Side-chain substitutions in a minibinder against a Clostridium CheW-like protein

The target was a CheW-like domain-containing protein from an unclassified Clostridium.

Target sequence: METPYMLIYTGNLYFLIETDRIEAVVSRQKRMSGEVPVFLLDRLCGLTGDGENEYVLLLNAGDAKFGIAVEMAEGLLNVKDTDQLFLPEEVRCRANQYLEAAVPIDREECPAAYCVNVLELYKKAVETEPSYWM

Starting binder sequence: PSELEKFILNLKKNPGILVDPEEYTDEELERRVARLRERYPKLAEEYRREVKRIKEEYYRRLRQ

Structure prediction before any mutation:
Amino acid sequence: METPYMLIYTGNLYFLIETDRIEAVVSRQKRMSGEVPVFLLDRLCGLTGDGENEYVLLLNAGDAKFGIAVEMAEGLLNVKDTDQLFLPEEVRCRANQYLEAAVPIDREECPAAYCVNVLELYKKAVETEPSYWM
Amino acid sequence: PSELEKFILNLKKNPGILVDPEEYTDEELERRVARLRERYPKLAEEYRREVKRIKEEYYRRLRQ
Repeated sequence: METPYMLIYTGNLYFLIETDRIEAVVSRQKRMSGEVPVFLLDRLCGLTGDGENEYVLLLNAGDAKFGIAVEMAEGLLNVKDTDQLFLPEEVRCRANQYLEAAVPIDREECPAAYCVNVLELYKKAVETEPSYWM
Repeated sequence: PSELEKFILNLKKNPGILVDPEEYTDEELERRVARLRERYPKLAEEYRREVKRIKEEYYRRLRQ
């Protein structure tokens, strides 16, 4: 079975977010004055990216909605369930709890993307200081 | 290549997203590595090395 994901890039890593969790992708310049909080994903994850966070993904976290600003939204990738590699419990920690799986990708510098649990990402985001908000 | 191997490669690139140095005391790290070694003997040692490097760098910066 294949599931469609959006491949995004920020903080020198690739992430995958299920399209069912994505309500819209907008450019930062055309972003409407929003009533949902928007977070800088690279800062939320403790990363430093080289580029501008030019895109905002509006996400569905169950009863809540929020946005993440990212460097690039590279497009859709259909991921087979058998391509998802789950991390051993021994390497799981609070810092990586919102990462569900690693998926091989055809990128020279970063051979895997991480599938994001949007609900866990939201929990991390709401616990974070306002400096990570847009 | 296994999921652990790819995780270790990304640790070298962006450690802050993937490992919390304060959660991984030296004793806890050795317990986790011992369990990993049962299934992934070569990769467990590589993982141990990378986490130790990250912990050393983290605490060195805290002392500045």

All structures and binding outcomes described here were predicted by computation, and none was measured.

(1) The first variant changed binder Asn10 to Trp, Asn14 to Trp and Leu18 to Ile. Predicted affinity was essentially unchanged, so the starting design remained the baseline, the best design so far and the parent of the next variant. Trp10 exchanged a hydrogen bond to target Tyr114 for packing against target Leu99, Ala102 and Tyr114, while Trp14 left target Leu47 for Leu99 and Tyr114. Ile18 preserved the backbone hydrogen bond to target Asn96. The added hydrophobic contact may only have offset what was lost.

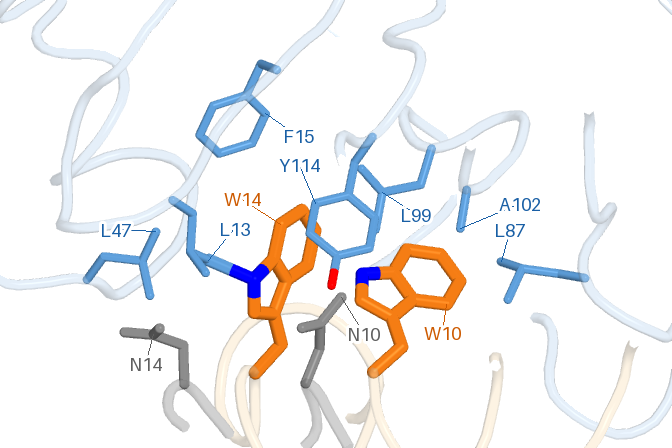
Asn10 to Trp and Asn14 to Trp, with old side chains in gray, new ones in orange, and target residues, including Leu13, Leu99 and Tyr114, in blue. Only one of the repeated predictions is pictured each time, with dashes for its possible hydrogen bonds; only those that persist from model to model count as bonds in the text.

(2) A variant combining Gly16 to Phe, Glu23 to Trp and Leu36 to Lys underperformed the baseline in silico. It could not be placed reliably on the target. Binder Glu23 had hydrogen-bonded to the backbone of target Arg94, and binder Leu36 had rested against target Pro88 and Glu90. Disturbing either site, or restricting the loop at Gly16, could have been responsible.

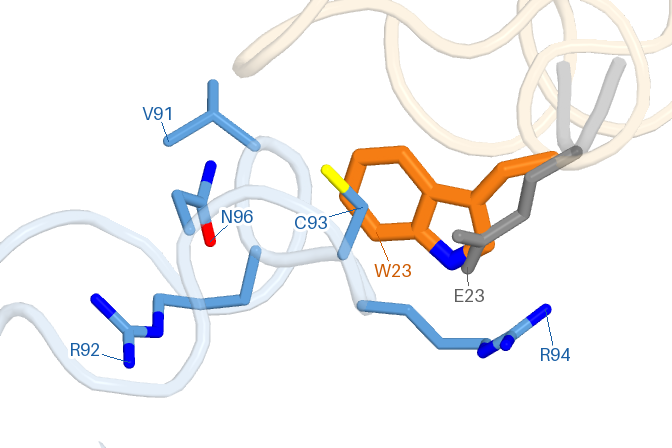
Glu23 to Trp, overlaid on the baseline pose, near target Cys93 and Arg94.

(3) Glu3 to Leu, Lys13 to Tyr and Asp20 to Leu were together predicted to be tolerated, leaving the baseline in place. In the first helix, Leu3 extended the contact with target Leu85 and Phe86 to Leu87 and Ala102. Tyr13, however, lost the lysine's hydrogen bond to the backbone of target Glu109, and Leu20 stayed peripheral. Gain and loss plausibly cancelled.

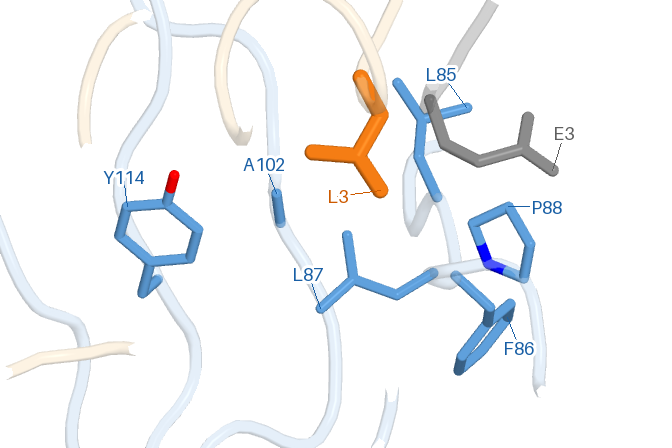
Glu3 to Leu beside target Leu85, Phe86, Leu87 and Ala102.

(4) With Glu3 to Gln, Val19 to Ile and Glu23 to Gln, predicted affinity fell. The glutamates had lain against target Leu85 and Phe86, and Cys93 and Arg94, respectively. Neutralizing binder Glu23 may have weakened an attraction to target Arg94, but no dependable model of the complex emerged to support this.

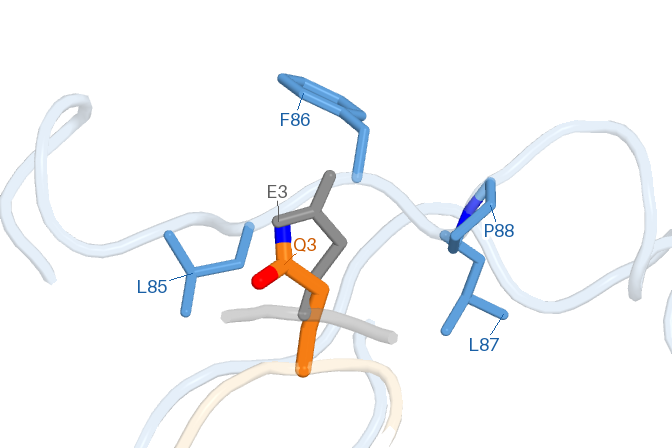
Glu3 to Gln beside target Leu85 and Phe86.

(5) The variant carrying Ile17 to Met, Arg32 to Leu and Tyr47 to His was predicted to bind more weakly. Its placement was uncertain. In the baseline, Ile17 occupied a hydrophobic patch of target Leu13, Phe15, Cys45 and Leu47, Arg32 hydrogen-bonded to the target backbone at Glu90 and Arg92, and Tyr47 met target Val91. A leucine side chain cannot donate those bonds, although any of the substitutions could have contributed.

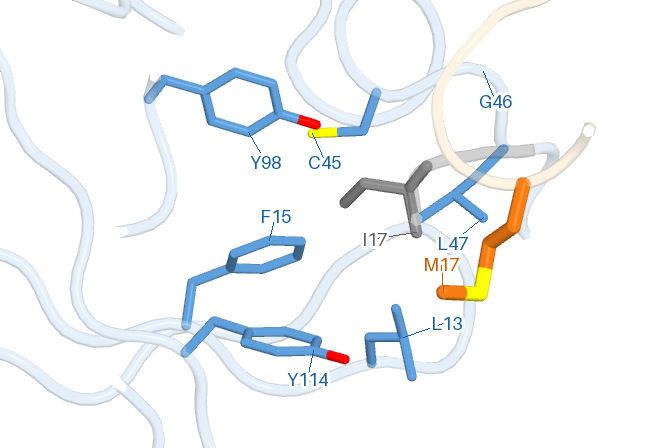
Ile17 to Met among target Leu13, Phe15, Cys45 and Leu47.

(6) Leu36 to Gly, alone in the second helix, was predicted to destabilize the complex. No well-defined binding mode resulted. Glycine removed the side chain that had covered target Pro88 and Glu90, and probably also loosened the helix.

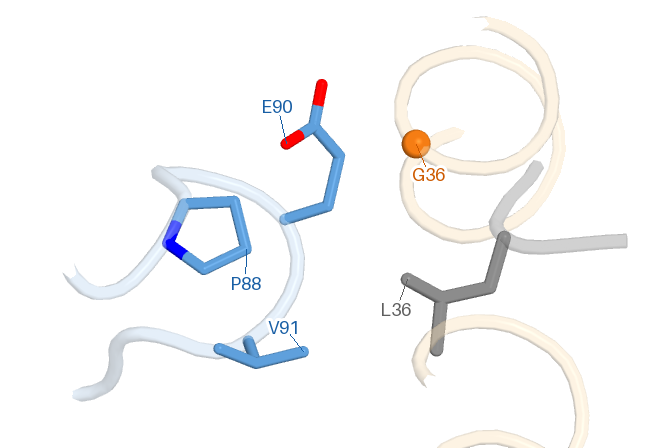
Leu36 to Gly opposite target Pro88, Glu90 and Val91.

(7) A variant with Val19 to Ile, Tyr24 to Trp and Tyr47 to Leu roughly matched the baseline in silico and was not kept. Trp24 lay against target Val91 and Cys93 without the tyrosine's hydrogen bonds to the target backbone, suggesting that these were dispensable. Leu47 only grazed target Val91, and Ile19 remained marginal.

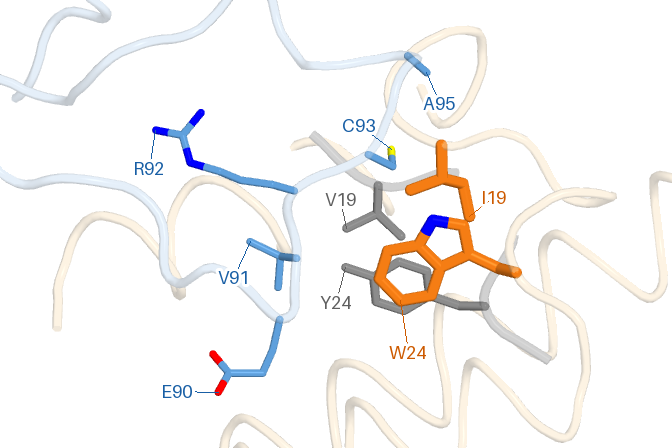
Tyr24 to Trp and Val19 to Ile near target Val91, Cys93 and Ala95.

(8) Lys6 to Glu left predicted affinity about level, and the baseline stood. The side chain moved from target Leu85 to Pro111 and Ala112. Neither residue formed a salt bridge with the target, which may explain why reversing the charge mattered little here.

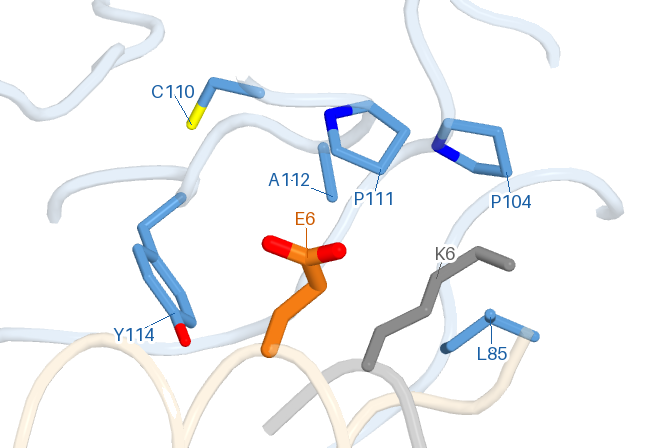
Lys6 to Glu near target Leu85, Pro111 and Ala112.

(9) Leu36 to Phe was predicted to be damaging. As with glycine, the binder had no trustworthy position on the target. Since both removing and enlarging the side chain were unfavorable, the surface at target Pro88 and Glu90 appeared to select for leucine's shape rather than hydrophobicity alone.

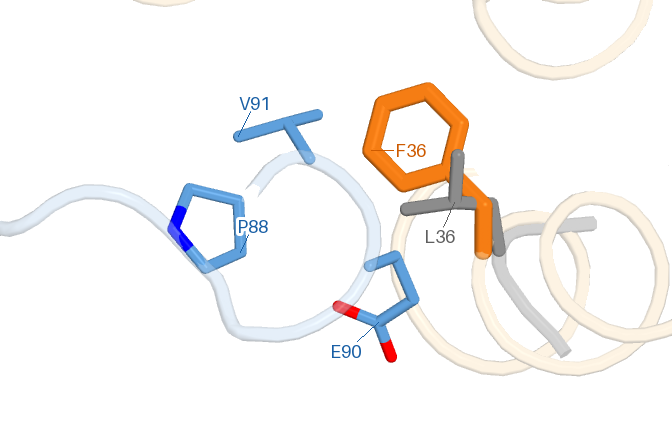
Leu36 to Phe opposite target Pro88, Glu90 and Val91.

(10) When Lys13 to His, Asn14 to Tyr and Leu36 to His were combined, predicted affinity fell. The new contacts could not be assigned. Replacing binder Leu36 was a likely cause, given the single substitutions there, but the lysine's bond to target Glu109 and the asparagine's contacts with target Leu13 and Leu47 were also at stake.

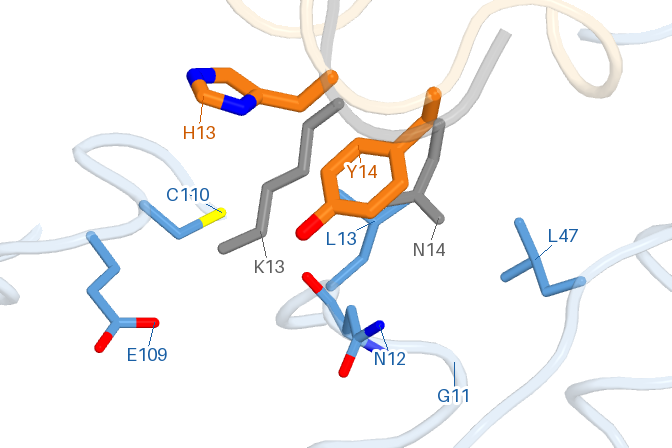
Asn14 to Tyr and Lys13 to His, overlaid on the baseline pose, near target Leu13, Leu47 and Glu109.

(11) A variant combining Leu18 to Pro, Tyr24 to Phe and Tyr47 to Trp outperformed the baseline in silico by a wide margin and replaced it. Pro18 kept the backbone hydrogen bond to target Asn96 and added packing against Ala95 and Asn96. Phe24 retained contact with target Cys93 but lost the bonds to the backbone of target Val91 and Arg92, while Trp47, in the third helix, presented a larger ring to target Val91. The binder shifted, bringing its Leu4 and Phe7 onto target Leu85. This repositioning may have produced the gain, which could not be credited to any one substitution.

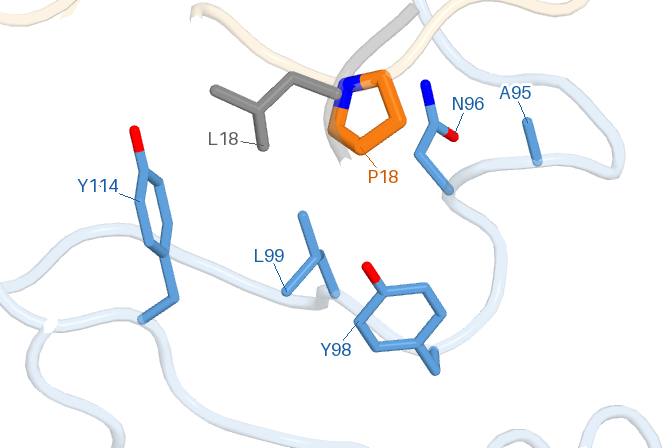
Leu18 to Pro beside target Ala95, Asn96 and Tyr98.

(12) Pro18 to Leu, Leu43 to Tyr and Trp47 to Tyr were together predicted to destabilize the complex relative to the new baseline. Leu18 kept only the backbone bond to target Asn96, Tyr43 found no lasting partner, and Tyr47 still met target Val91. The binder moved again, withdrawing its Leu4 and Phe7 from target Leu85. Binder Phe24 was apparently insufficient to hold the previous arrangement against these changes.

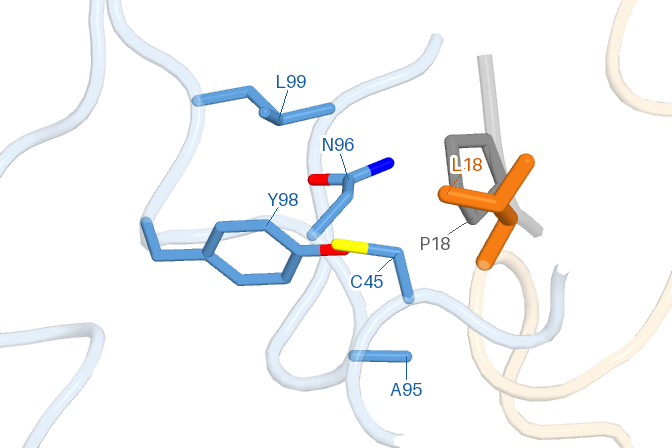
Pro18 to Leu beside target Ala95, Asn96 and Tyr98.

(13) Phe24 to Ile was predicted to be advantageous and was carried forward. The smaller loop residue only brushed target Cys93, so its own contacts did not explain the gain. Elsewhere, binder Asn10 reached target Pro111, and binder Leu11 reached target Leu13 and Ala112. Removing the ring may have let the first helix settle more closely.

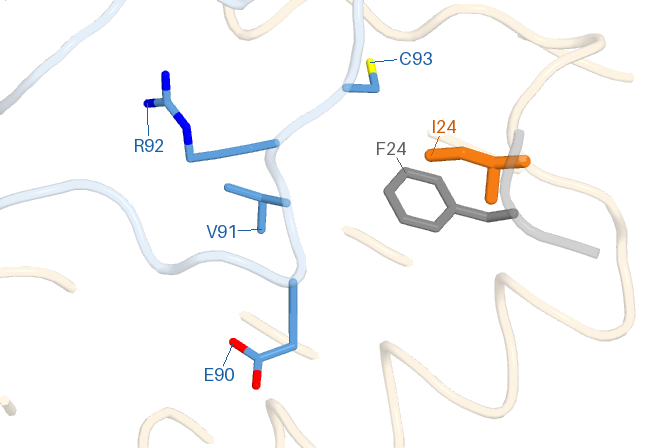
Phe24 to Ile near target Val91, Arg92 and Cys93.

(14) With Pro18 to Leu alone, predicted affinity rose, and this variant became the baseline. Proline had contacted target Cys45, Ala95 and Tyr98 and bonded to Asn96, whereas leucine scarcely reached the target. The binder shifted, however, so that its Lys6 met target Pro111 and its Phe7 gained contact with target Ala102 and a backbone hydrogen bond to target Tyr114. A more flexible loop may have allowed this. The same substitution had been part of variant 12, so its effect probably depended on context or had been masked there.

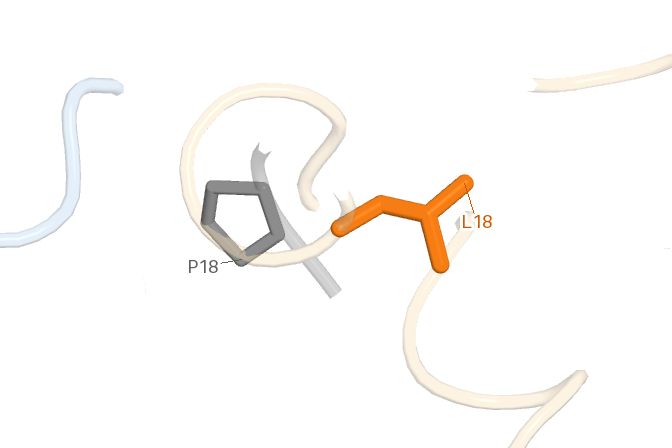
Pro18 to Leu, with the previous binder overlaid on the new pose and no target residue near enough to be drawn.

(15) The variant carrying Glu3 to Pro, Ile17 to Val and Leu36 to Ile was predicted to bind far more weakly. Val17 lost target Leu13 and Phe15 and the backbone bond to Asn96, touching only Cys45 and Leu47. Ile36 kept target Glu90 but lost Pro88 and Val91. Pro3 settled on target Leu85 and Phe86, while binder Leu4 and Phe7 left Leu85. Even conservative aliphatic exchanges thus seemed to disturb the fit, though the proline may have shared responsibility.

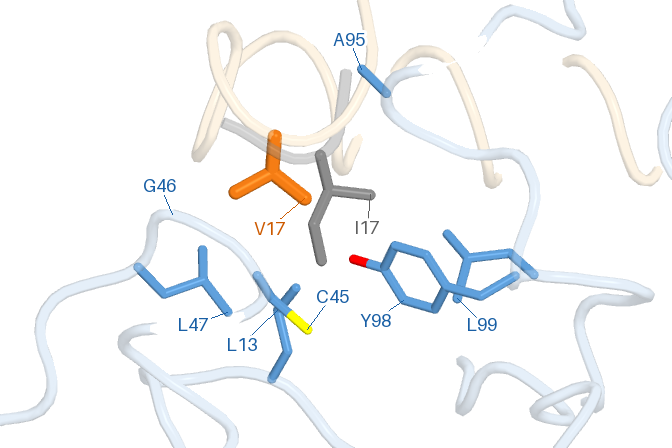
Ile17 to Val among target Leu13, Cys45 and Leu47.

(16) After Leu11 to Glu, Asn14 to Asp and Ile17 to Tyr, predicted affinity fell steeply. Glu11 lost the leucine's contact with target Tyr114. Asp14 gave up the hydrogen bond to the backbone of target Gly11 and the packing against Leu13, and Tyr17 retained only target Cys45. Two carboxylates and a bulky ring were probably ill suited to this largely nonpolar surface.

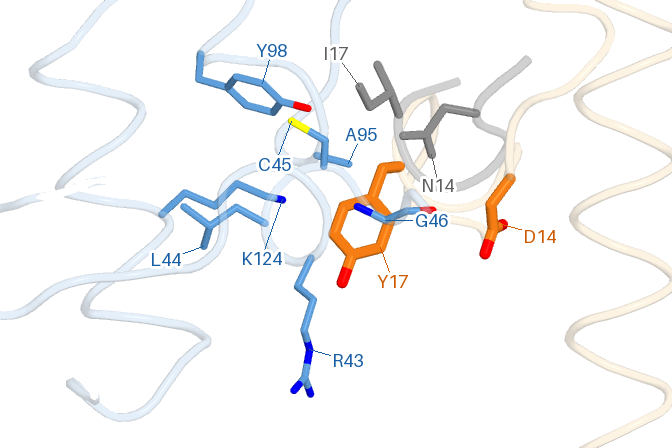
Ile17 to Tyr and Asn14 to Asp near target Cys45, Gly46 and Tyr98.

(17) Phe7 to Tyr was predicted to be tolerated, with no clear gain, and the baseline was retained. Both rings lay against target Leu85, Ala102, Pro104, Pro111 and Ala112, and the backbone bond to target Tyr114 persisted. The site apparently accommodated the hydroxyl without making use of it.

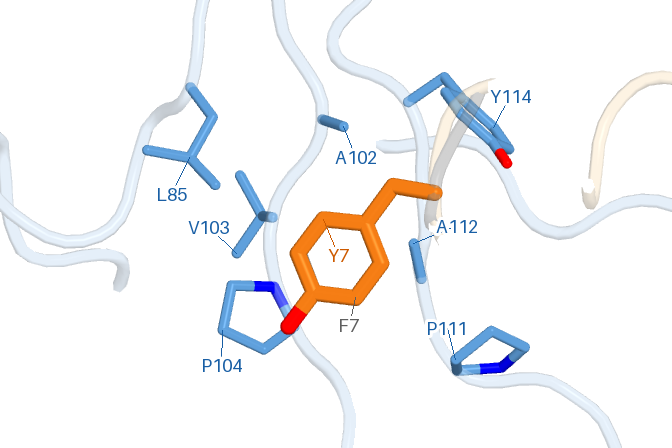
Phe7 to Tyr among target Leu85, Ala102, Pro104, Pro111 and Tyr114.

(18) Lys6 to Glu, Gly16 to Arg and Thr25 to Ile were jointly predicted to be severely damaging. Glu6 lost target Pro111, Arg16 leaned on target Gly46, and position 25 stayed out of contact. Nearby, binder Ile17 lost target Phe15, and binder Lys13 lost its backbone bond to target Asn12. Replacing glycine may have distorted the loop, but the charge reversal tolerated in variant 8 could also have mattered in the shifted pose.

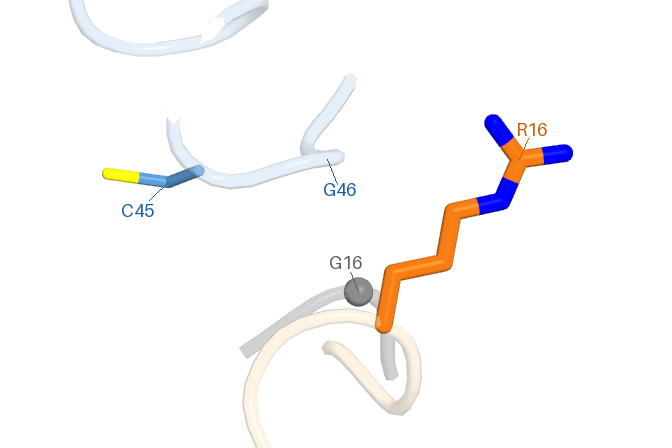
Gly16 to Arg beside target Cys45 and Gly46.

(19) A variant with only Ile17 to Pro greatly underperformed in silico. Pro17 touched target Leu13, Cys45 and Leu47 but lost Phe15 and the backbone hydrogen bond to target Asn96, consistent with proline's shorter reach and constrained backbone, which lacks an amide hydrogen. The disturbance extended to binder Phe7, which left target Leu85, Ala102 and Pro104.

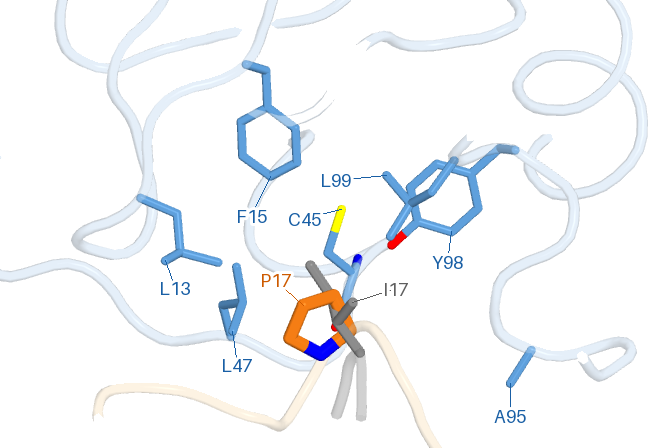
Ile17 to Pro among target Leu13, Phe15, Cys45 and Leu47.

The best design overall was variant 14, which was predicted to bind far more tightly than the starting binder. Because position 18 had returned to leucine, it differed only by Tyr24 to Ile and Tyr47 to Trp.

Final binder sequence: PSELEKFILNLKKNPGILVDPEEITDEELERRVARLRERYPKLAEEWRREVKRIKEEYYRRLRQ

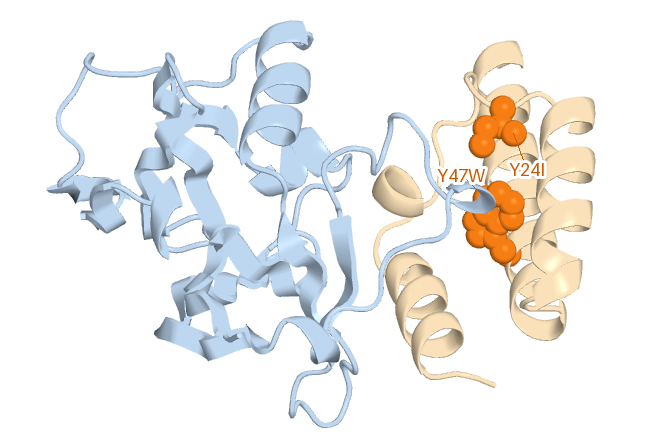
The final complex, with the target in pale blue, the binder in pale orange and side chains that differ from the start as orange spheres.

Taken together, the predictions favored a binder that engaged three regions of the target. In the first helix, an aromatic residue at position 7, either Phe or Tyr, filled the nonpolar site around target Leu85, Ala102, Pro104 and Pro111, while binder Asn10 and Leu11 met target Tyr114. In the loop, Ile17 fitted against target Leu13, Phe15 and Cys45 and bonded through its backbone to Asn96, with the binder's acidic Asp20 and Glu23 engaging target Arg94. In the second helix, Leu36 covered target Pro88, Glu90 and Val91, while binder Arg32, Arg35 and Arg39 surrounded the acidic target Glu90, the latter two forming salt bridges.

The predictions also preferred Ile to Phe at binder position 24, and every improved design had Trp47 against target Val91, although that substitution was never tested alone. They disfavored proline at position 17 and either glycine or phenylalanine at position 36. Less certainly, since the evidence came from combined substitutions, they argued against other replacements of Ile17 or Leu36, acidic residues at positions 11 and 14, and bulky side chains in place of Gly16.